Side-chain changes in a nanobody against translation initiation factor IF-1

The target is translation initiation factor IF-1: MAKKDGAIEVEGRVVEPLPNAMFRIELENGHKVLAHISGKMRQHYIRILPEDRVVVELSPYDLSRGRIVYRYK

The starting nanobody, numbered sequentially along its chain, is: QVQLQESGGGLVQPGGSLRLSCIASGRTSSLYLMGWFRQVPGKERTFVSGIMWSDGATYYVNSVKGRFTISRDRAKNTVYLQMNSLKPEDTAVYYCAAGLKGEEKTYWGQGTQVTVSS

The predicted pose of the binder on its target:
């Protein structure tokens, strides 16, 4: 399990899939981010569909980018 | 859109303190998240601390926890970074950053230099 130094993790809703395995996510309170699925979730073949609830770890480089690290069932 | 203006940087001895400020102007009613990043020459700009605008939840990288405190004044559309127990490795240009509701964009200030040296 990869160690992440002080990352912002925020719940969001999947708006739509985008090209290159990216997704548009609307975070709680309305900010939008572009996110890819985490490598771990990819290894487990997790499918991400519109309206899924997810946790997004924001990028340490840019507040408008992130990765999906969890999908609620 | 918003404009961000940092202030408060400077030269300080190790163990000293500085307080950075960043004032947001423009479409500030849509502020969602503000924070601070820092950049050392030759390296990428990286996250230091952030605060959610509505509820005030705060975030810090481990290297600054216990030494830096982020806060905000919503009436003044201002975020602050109180930096205590400064170390030479904290030397960097510090950039204010903001995200707005409904947008997929990060807004950046021009940066303020912080130098910690003997």
């Amino acid at each position: 399990m990869a160690k992440k130094d002080g990352a912002i993790e925020v719940e969001g809703r999947v708006v739509e899939p985008l090209p290159n395995a990216m997704f548009r996510i609307e975070l709680e309170n309305g900010h939008k981010v572009l996110a890819h699925i985490s490598g771990k979730m990819r290894q487990h073949y997790i499918r991400i569909l519109p309206e899924d609830r997810v946790v997004v770890e924001l990028s340490p480089y840019d507040l408008s980018r992130g990765r999906i690290v969890y999908r609620y069932k | 859109q918003v404009q961000l203006q940092e202030s408060g940087g400077g030269l300080v001895q190790p163990g000293g303190s500085l307080r950075l400020s960043c004032i947001a102007s423009g479409r500030t009613s849509s502020l969602y998240l503000m924070g601070w990043f820092r950049q050392v020459p030759g390296k990428e700009r990286t996250f230091v601390s952030g605060i959610m605008w509505s509820d005030g939840a705060t975030y810090y990288v481990n290297s600054v926890k216990g030494r830096f405190t982020i806060s905000r004044d919503r009436a003044k559309n201002t975020v602050y970074l109180q930096m205590n127990s400064l170390k030479p490795e904290d030397t960097a240009v510090y950039y204010c950053a903001a995200g707005l509701k409904g947008e997929e964009k990060t807004y950046w200030g021009q940066g303020t230099q912080v130098t910690v040296s003997s």

All structures and binding effects here are computed predictions, not experimental measurements.

The first round changes Leu100 to Ser in the binder's CDR3, and the complex is likely no different from that of the starting design, our reference. Leucine and serine both hydrogen-bond to target His31 through their backbone, which may be why the side chain matters little. The change is not kept.

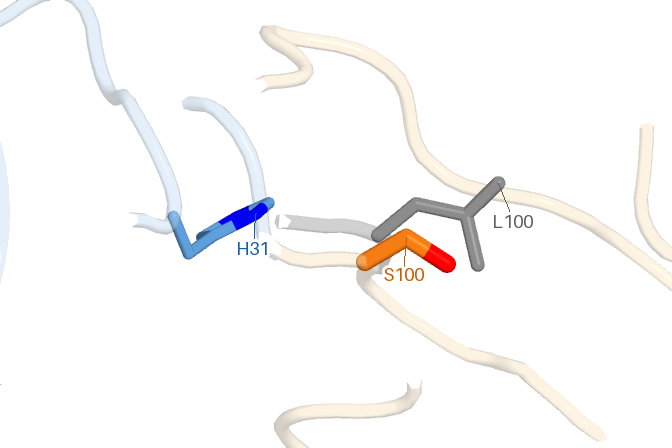
Leu100 to Ser beside target His31, with the old side chain gray, the new one orange and the target blue. Each close-up shows one of several predicted models, with close polar atoms joined by dashes; the text counts only contacts that most of the models share.

Round two changes Tyr32 to Asn in CDR1, which the calculations indicate strongly disfavors complex formation. The tyrosine lies against target Leu27, Asn29 and His31 and hydrogen-bonds to the Glu28 backbone. Asparagine engages only Asn29, and contacts with target Asp5, Ile8 and His31 disappear elsewhere in the binder. A short polar side chain probably covers too little of this surface.

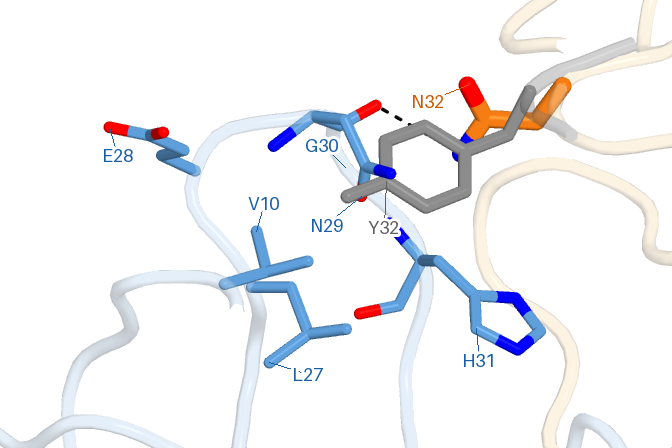
Tyr32 to Asn, with target Leu27, Glu28, Asn29 and His31.

Round three changes Glu104 to Pro in CDR3, and the predicted result is weaker binding. Proline still touches target Lys32 and Leu34, but gives up the salt bridge to Arg24 and the backbone hydrogen bond to Ser64. Binder Glu103 also loses its backbone pairing with target Lys32, suggesting that the rigid ring distorts this stretch of the loop.

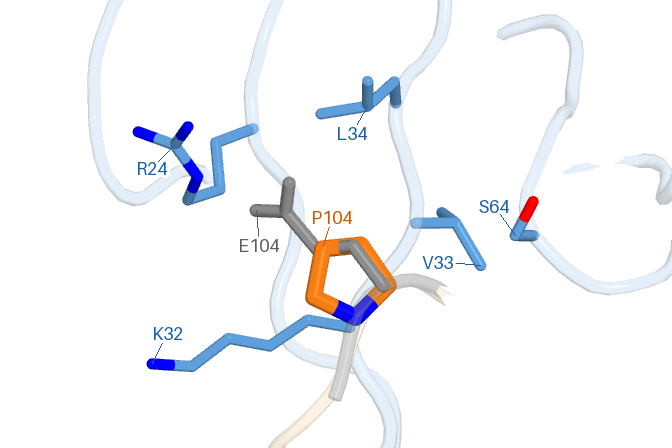
Glu104 to Pro, with target Arg24, Lys32, Leu34 and Ser64.

Round four combines Met52 to Trp in CDR2 with Gly99 to Tyr, Glu104 to Gln and Thr106 to Arg in CDR3. This binder likely ranks far below the reference. It cannot be placed reliably on the target, so its contacts are unknown. The changes remove the charge that pairs with target Arg24 and the hydroxyl that bonds to Asp62 and Ser64, while adding considerable bulk, but none can be singled out.

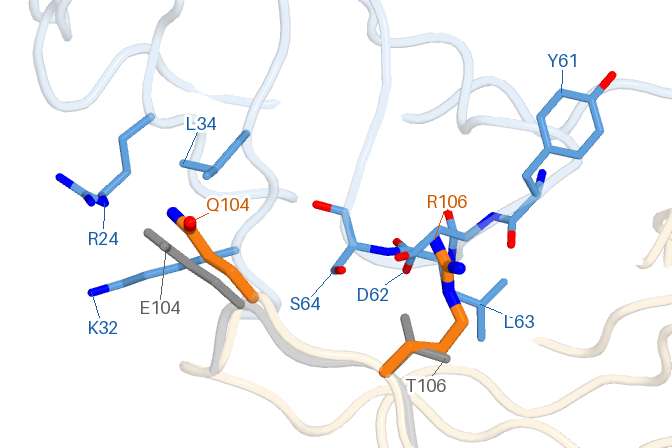
Glu104 to Gln and Thr106 to Arg overlaid on the reference pose, near target Arg24, Asp62 and Ser64.

Round five takes Gly99 to Tyr alone, which likely disfavors complex formation. Where glycine only grazes target His31 and Leu63, tyrosine rests against both, reaches Ser64 and hydrogen-bonds to the Leu63 backbone. Binder Phe37 and Phe47 gain contacts too. However, binder Leu33 leaves target Ile8, and hydrogen bonds to target Asp5 and Lys32 are lost, so accommodating the ring may cost more than it returns.

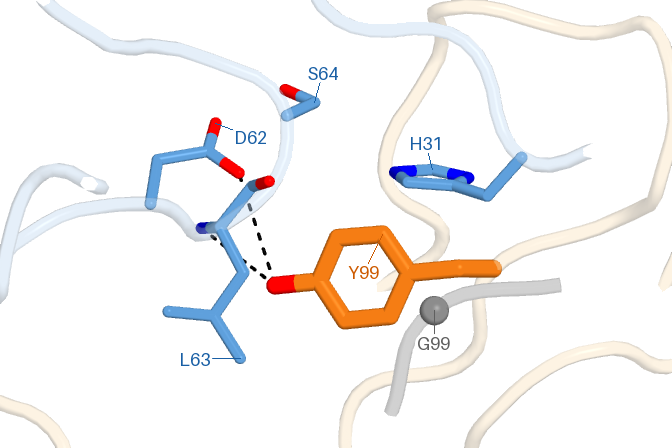
Gly99 to Tyr, with target His31, Leu63 and Ser64.

With Tyr59 to Met in CDR2, the complex in round six is likely much looser than the reference. Either side chain sits against target Ile8, although binder Leu33 loses its own Ile8 contact and CDR3 gains backbone hydrogen bonds to target Ser64. A flat ring may cover Ile8 better than a flexible chain, but the contacts do not explain so large a loss.

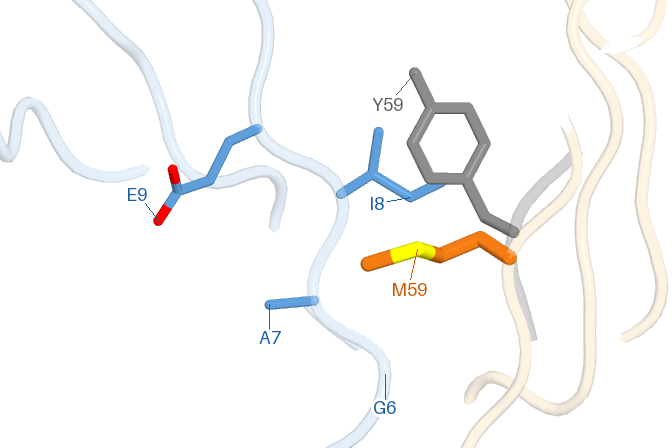
Tyr59 to Met, with target Gly6 through Glu9.

Round seven changes Leu33 to Ile in CDR1, and the calculations indicate that this favors complex formation. Leucine touches target Ile8 and Leu63, whereas isoleucine keeps only Leu63. Binder Glu104 also loses its packing against target Arg24 and its backbone bond to Ser64. The gain is not evident from these contacts; perhaps beta branching steadies the local backbone. This design becomes the reference.

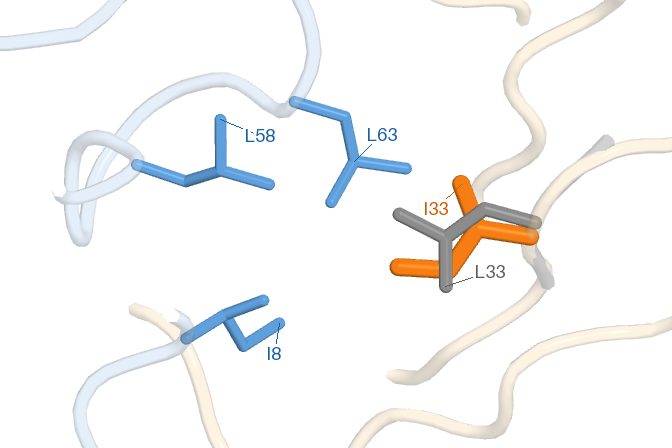
Leu33 to Ile, with target Ile8, Leu58 and Leu63.

Round eight changes the adjacent Met34 to Ile, producing tighter predicted binding. Neither residue makes lasting contact with the target, though binder Asn62 picks up a backbone hydrogen bond to target Asp5. This position usually faces the nanobody core, so the benefit is plausibly indirect, through better support of CDR1. Ile34 joins Ile33 in the reference.

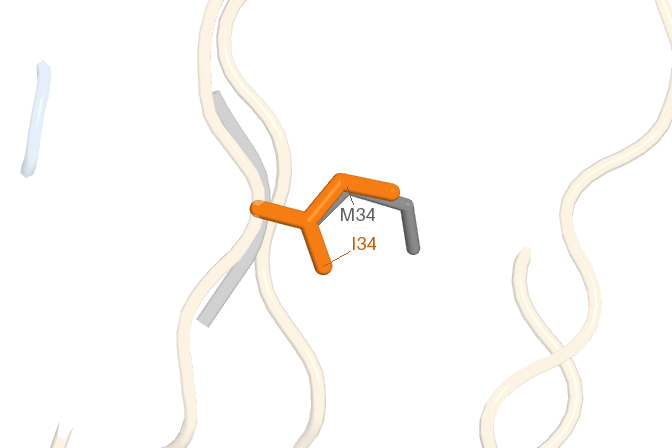
Met34 to Ile, with no target residue close enough to draw.

Round nine makes Tyr32 to Trp and Ile33 to Thr in CDR1, with Ala98 to Ile and Leu100 to Gln in CDR3. The variant likely ranks far below the reference as a binder. No trustworthy arrangement of the complex emerges. The original CDR1 residues cover target Leu27, His31 and Leu63, and a larger ring beside a more polar neighbor could upset that fit, though the CDR3 changes may also contribute.

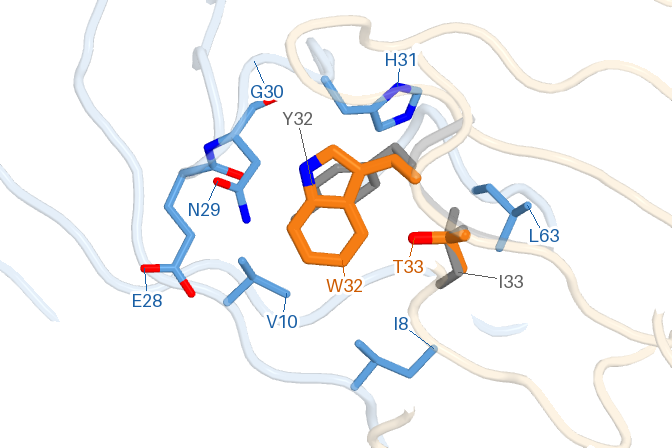
Tyr32 to Trp and Ile33 to Thr overlaid on the reference pose, near target Ile8, His31 and Leu63.

In round ten, Met52 to His in CDR2 likely disfavors complex formation strongly. Both residues merely brush target Val10, and the only contact lost is the backbone hydrogen bond from binder Asn62 to target Asp5. A polar ring may fit poorly where methionine sits, but the contacts leave the size of the effect unexplained.

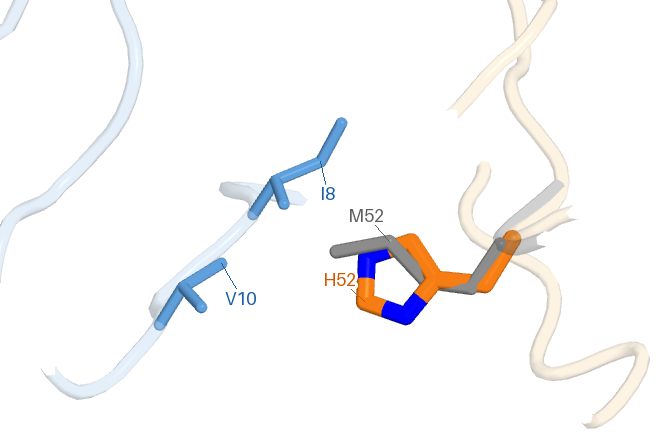
Met52 to His, with target Ile8 and Val10.

Round eleven alters CDR3 with Gly99 to Pro, Leu100 to Ser, Gly102 to Gln and Glu104 to Met. The complex is likely tighter than with the reference. Pro99 settles against target Leu63 and Ser64, while Gln102 hydrogen-bonds to target Lys32 and the Gly30 backbone. Met104 forgoes the salt bridge but lies along target Arg24, Lys32, Val33 and Leu34, with a backbone bond to Arg65. The long aliphatic stems of arginine and lysine can make good partners for methionine.

Ser100 loses the backbone bond to target His31, while binder Lys101 gains packing against Gly30 and His31. In CDR1, Ile33 trades target Leu63 for Ile8, and Tyr32 loses its bond to target Glu28. A stiffer loop with broader packing may explain the gain, but the credit belongs to the set, and all four changes enter the reference.

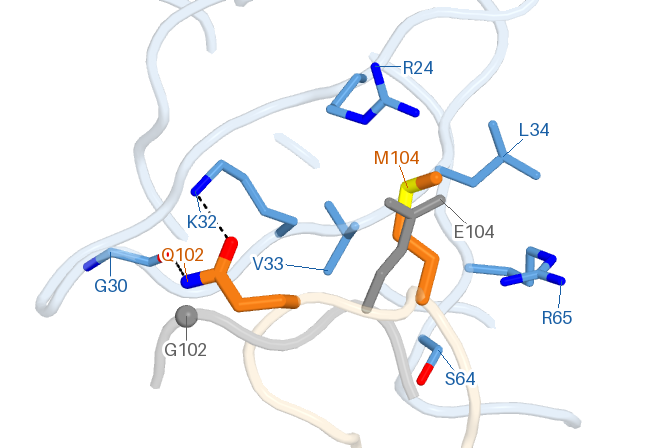
Glu104 to Met and Gly102 to Gln, with target Arg24, Gly30, Lys32 and Leu34.

Round twelve makes Ala97 to Gly, Pro99 to Lys, Met104 to Arg and Lys105 to Ile, all in CDR3. By the calculations, these strongly disfavor complex formation. There is no dependable model of the complex to inspect. Losing the proline may loosen the loop, and Arg104 would bring positive charge toward target Arg24 and Lys32, but both explanations are conjecture.

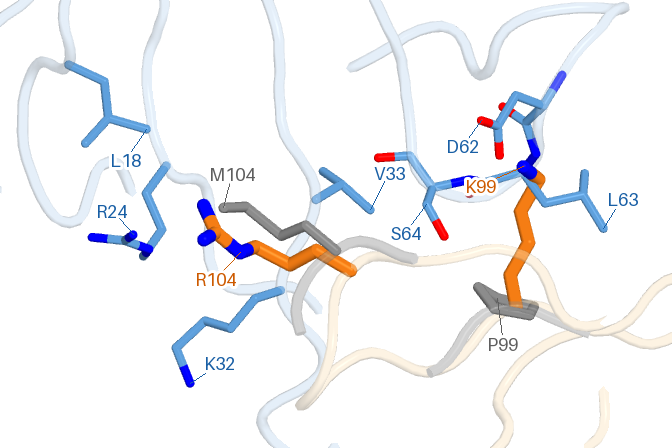
Met104 to Arg and Pro99 to Lys overlaid on the reference pose, near target Arg24, Lys32 and Leu63.

Round thirteen changes Tyr32 to Leu, leaving predicted binding essentially unaltered. Leucine keeps target His31 and exchanges Leu27 for Glu28. Binder Ser54 gains a hydrogen bond to Glu28, while Lys105 and Thr106 lose backbone bonds to target Ser64. Compared with asparagine in the earlier background, this suggests that hydrophobic bulk matters more here than the ring itself. The reference retains tyrosine.

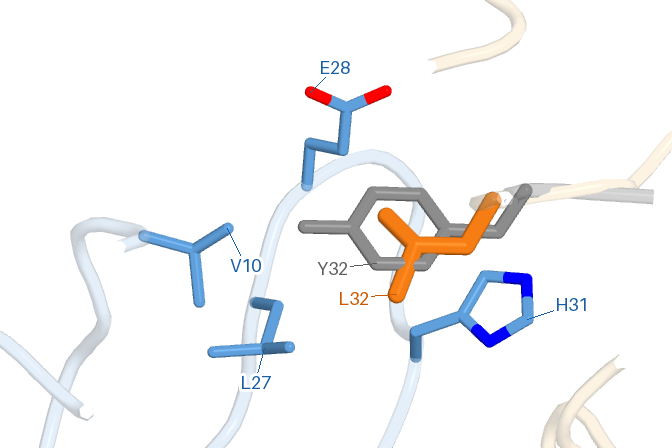
Tyr32 to Leu, with target Leu27, Glu28 and His31.

Round fourteen spans all three loops with Tyr32 to Asp, Tyr59 to His, Gln102 to Ile and Thr106 to Ile. This binder likely ranks far below the reference. It docks differently: Asp32 meets target Ile8, His59 moves to target Pro60 and Tyr61, and Ile102 has no stable partner. Ile106, lacking the hydroxyl that bonds to target Asp62 and Ser64, lands on Leu27 and Leu58. With the whole interface rearranged, the individual effects cannot be separated.

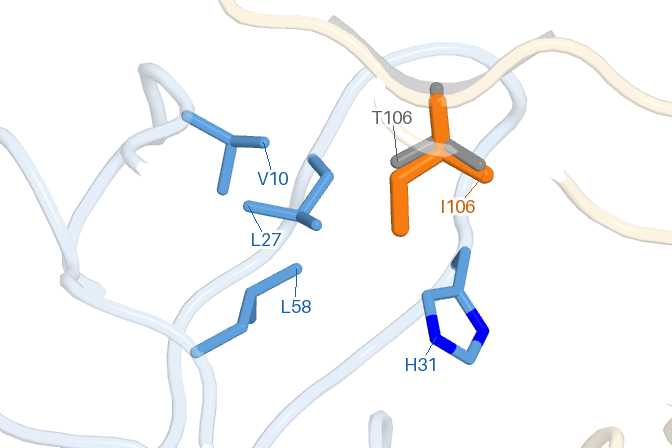
Thr106 to Ile, with the reference binder overlaid on the new pose near target Leu27 and Leu58.

In round fifteen, Lys105 to Leu in CDR3 likely leaves complex formation unaffected. Both residues hydrogen-bond to target Ser64 through the backbone, although neighboring Thr106 loses its own backbone bond there. The lysine's charge appears dispensable, but the change is not carried forward.

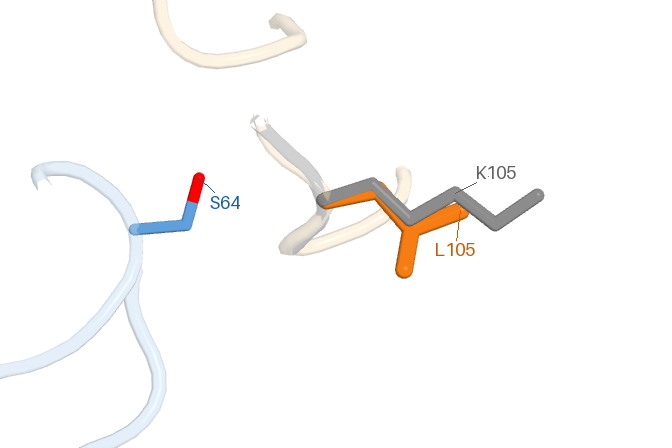
Lys105 to Leu beside target Ser64.

Round sixteen combines Tyr32 to Ser and Gly35 to Ala in CDR1 with Lys101 to His and Thr106 to Asn in CDR3. The complex is likely much looser than the reference. Ser32 touches target Glu28 instead of Leu27 and His31. His101 only skims target Gly30, where lysine engages the whole stretch from Asn29 to Lys32, and binder Gln102 loses its hydrogen bonds too. Ala35 gains contact with target Leu63 and Asn106 still bonds to Asp62 and Ser64, so the damage plausibly centers on binder positions 32 and 101.

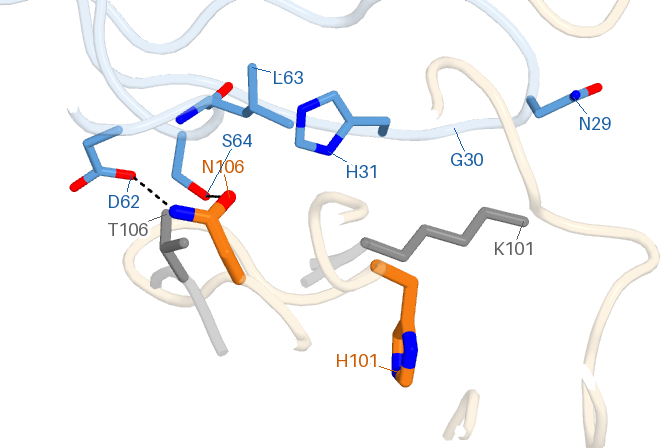
Thr106 to Asn and Lys101 to His, with target Gly30, His31, Asp62 and Ser64.

Round seventeen makes Ser30 to Asn and Gly35 to Pro in CDR1, with Lys105 to Ser and Thr106 to Ser in CDR3. The calculations indicate that the set disfavors complex formation. The CDR1 positions lose their marginal contacts, and both new serines only graze target Tyr61, giving up the hydrogen bonds around Asp62 and Ser64. Since Ser106 retains a hydroxyl, the loop may have shifted, though which change would move it is unclear. The reference stands.

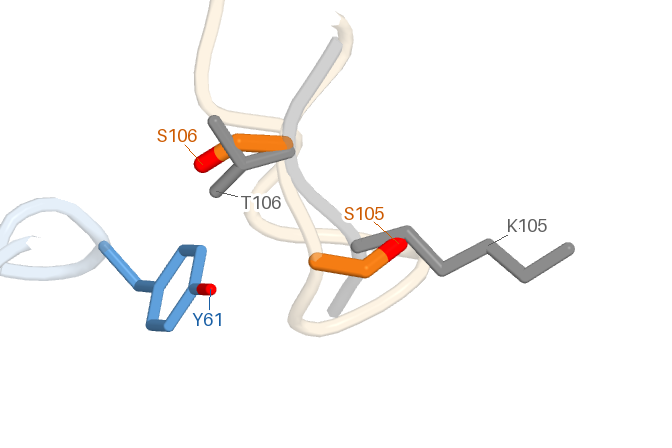
Thr106 to Ser and Lys105 to Ser, with the reference binder overlaid on the new pose near target Tyr61.

The best design is therefore the one from round eleven, carrying Leu33 to Ile, Met34 to Ile, Gly99 to Pro, Leu100 to Ser, Gly102 to Gln and Glu104 to Met. It is predicted to bind far better than the starting nanobody.

Its sequence is: QVQLQESGGGLVQPGGSLRLSCIASGRTSSLYIIGWFRQVPGKERTFVSGIMWSDGATYYVNSVKGRFTISRDRAKNTVYLQMNSLKPEDTAVYYCAAPSKQEMKTYWGQGTQVTVSS

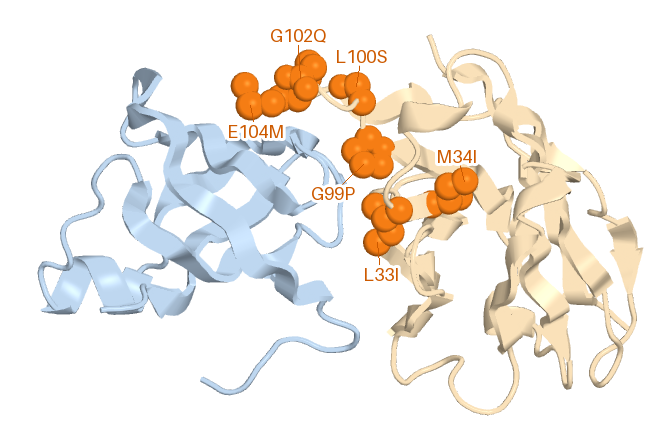
The final complex, with the target pale blue, the binder pale orange and the changed side chains as orange spheres.

Against IF-1, the predictions favor a binder that covers target Ile8, Pro60, Tyr61 and Leu63 with hydrophobic and aromatic side chains. Framework Phe37 and Phe47, never varied here, share that job with Ile33 and Tyr59, while Asn62 hydrogen-bonds to target Asp5. Binder position 32 does best with tyrosine or leucine against target His31. Isoleucine is preferred at 33 and 34, and methionine over histidine at 52, even though 34 and 52 make little or no target contact.

In CDR3, the predictions favor hydrogen bonds from Lys101 and Gln102 to the target's Asn29 to Lys32 stretch, and from Thr106 to target Asp62 and Ser64. Pro99 and Met104 supply nonpolar packing as part of the favored combination, while positions 100 and 105 tolerate the single changes tried. The models argue against a short polar residue at 32, methionine at 59, tyrosine at 99 and proline at 104. Less directly, they also caution against positive charge at 104 and against combinations that replace Lys101 or Thr106.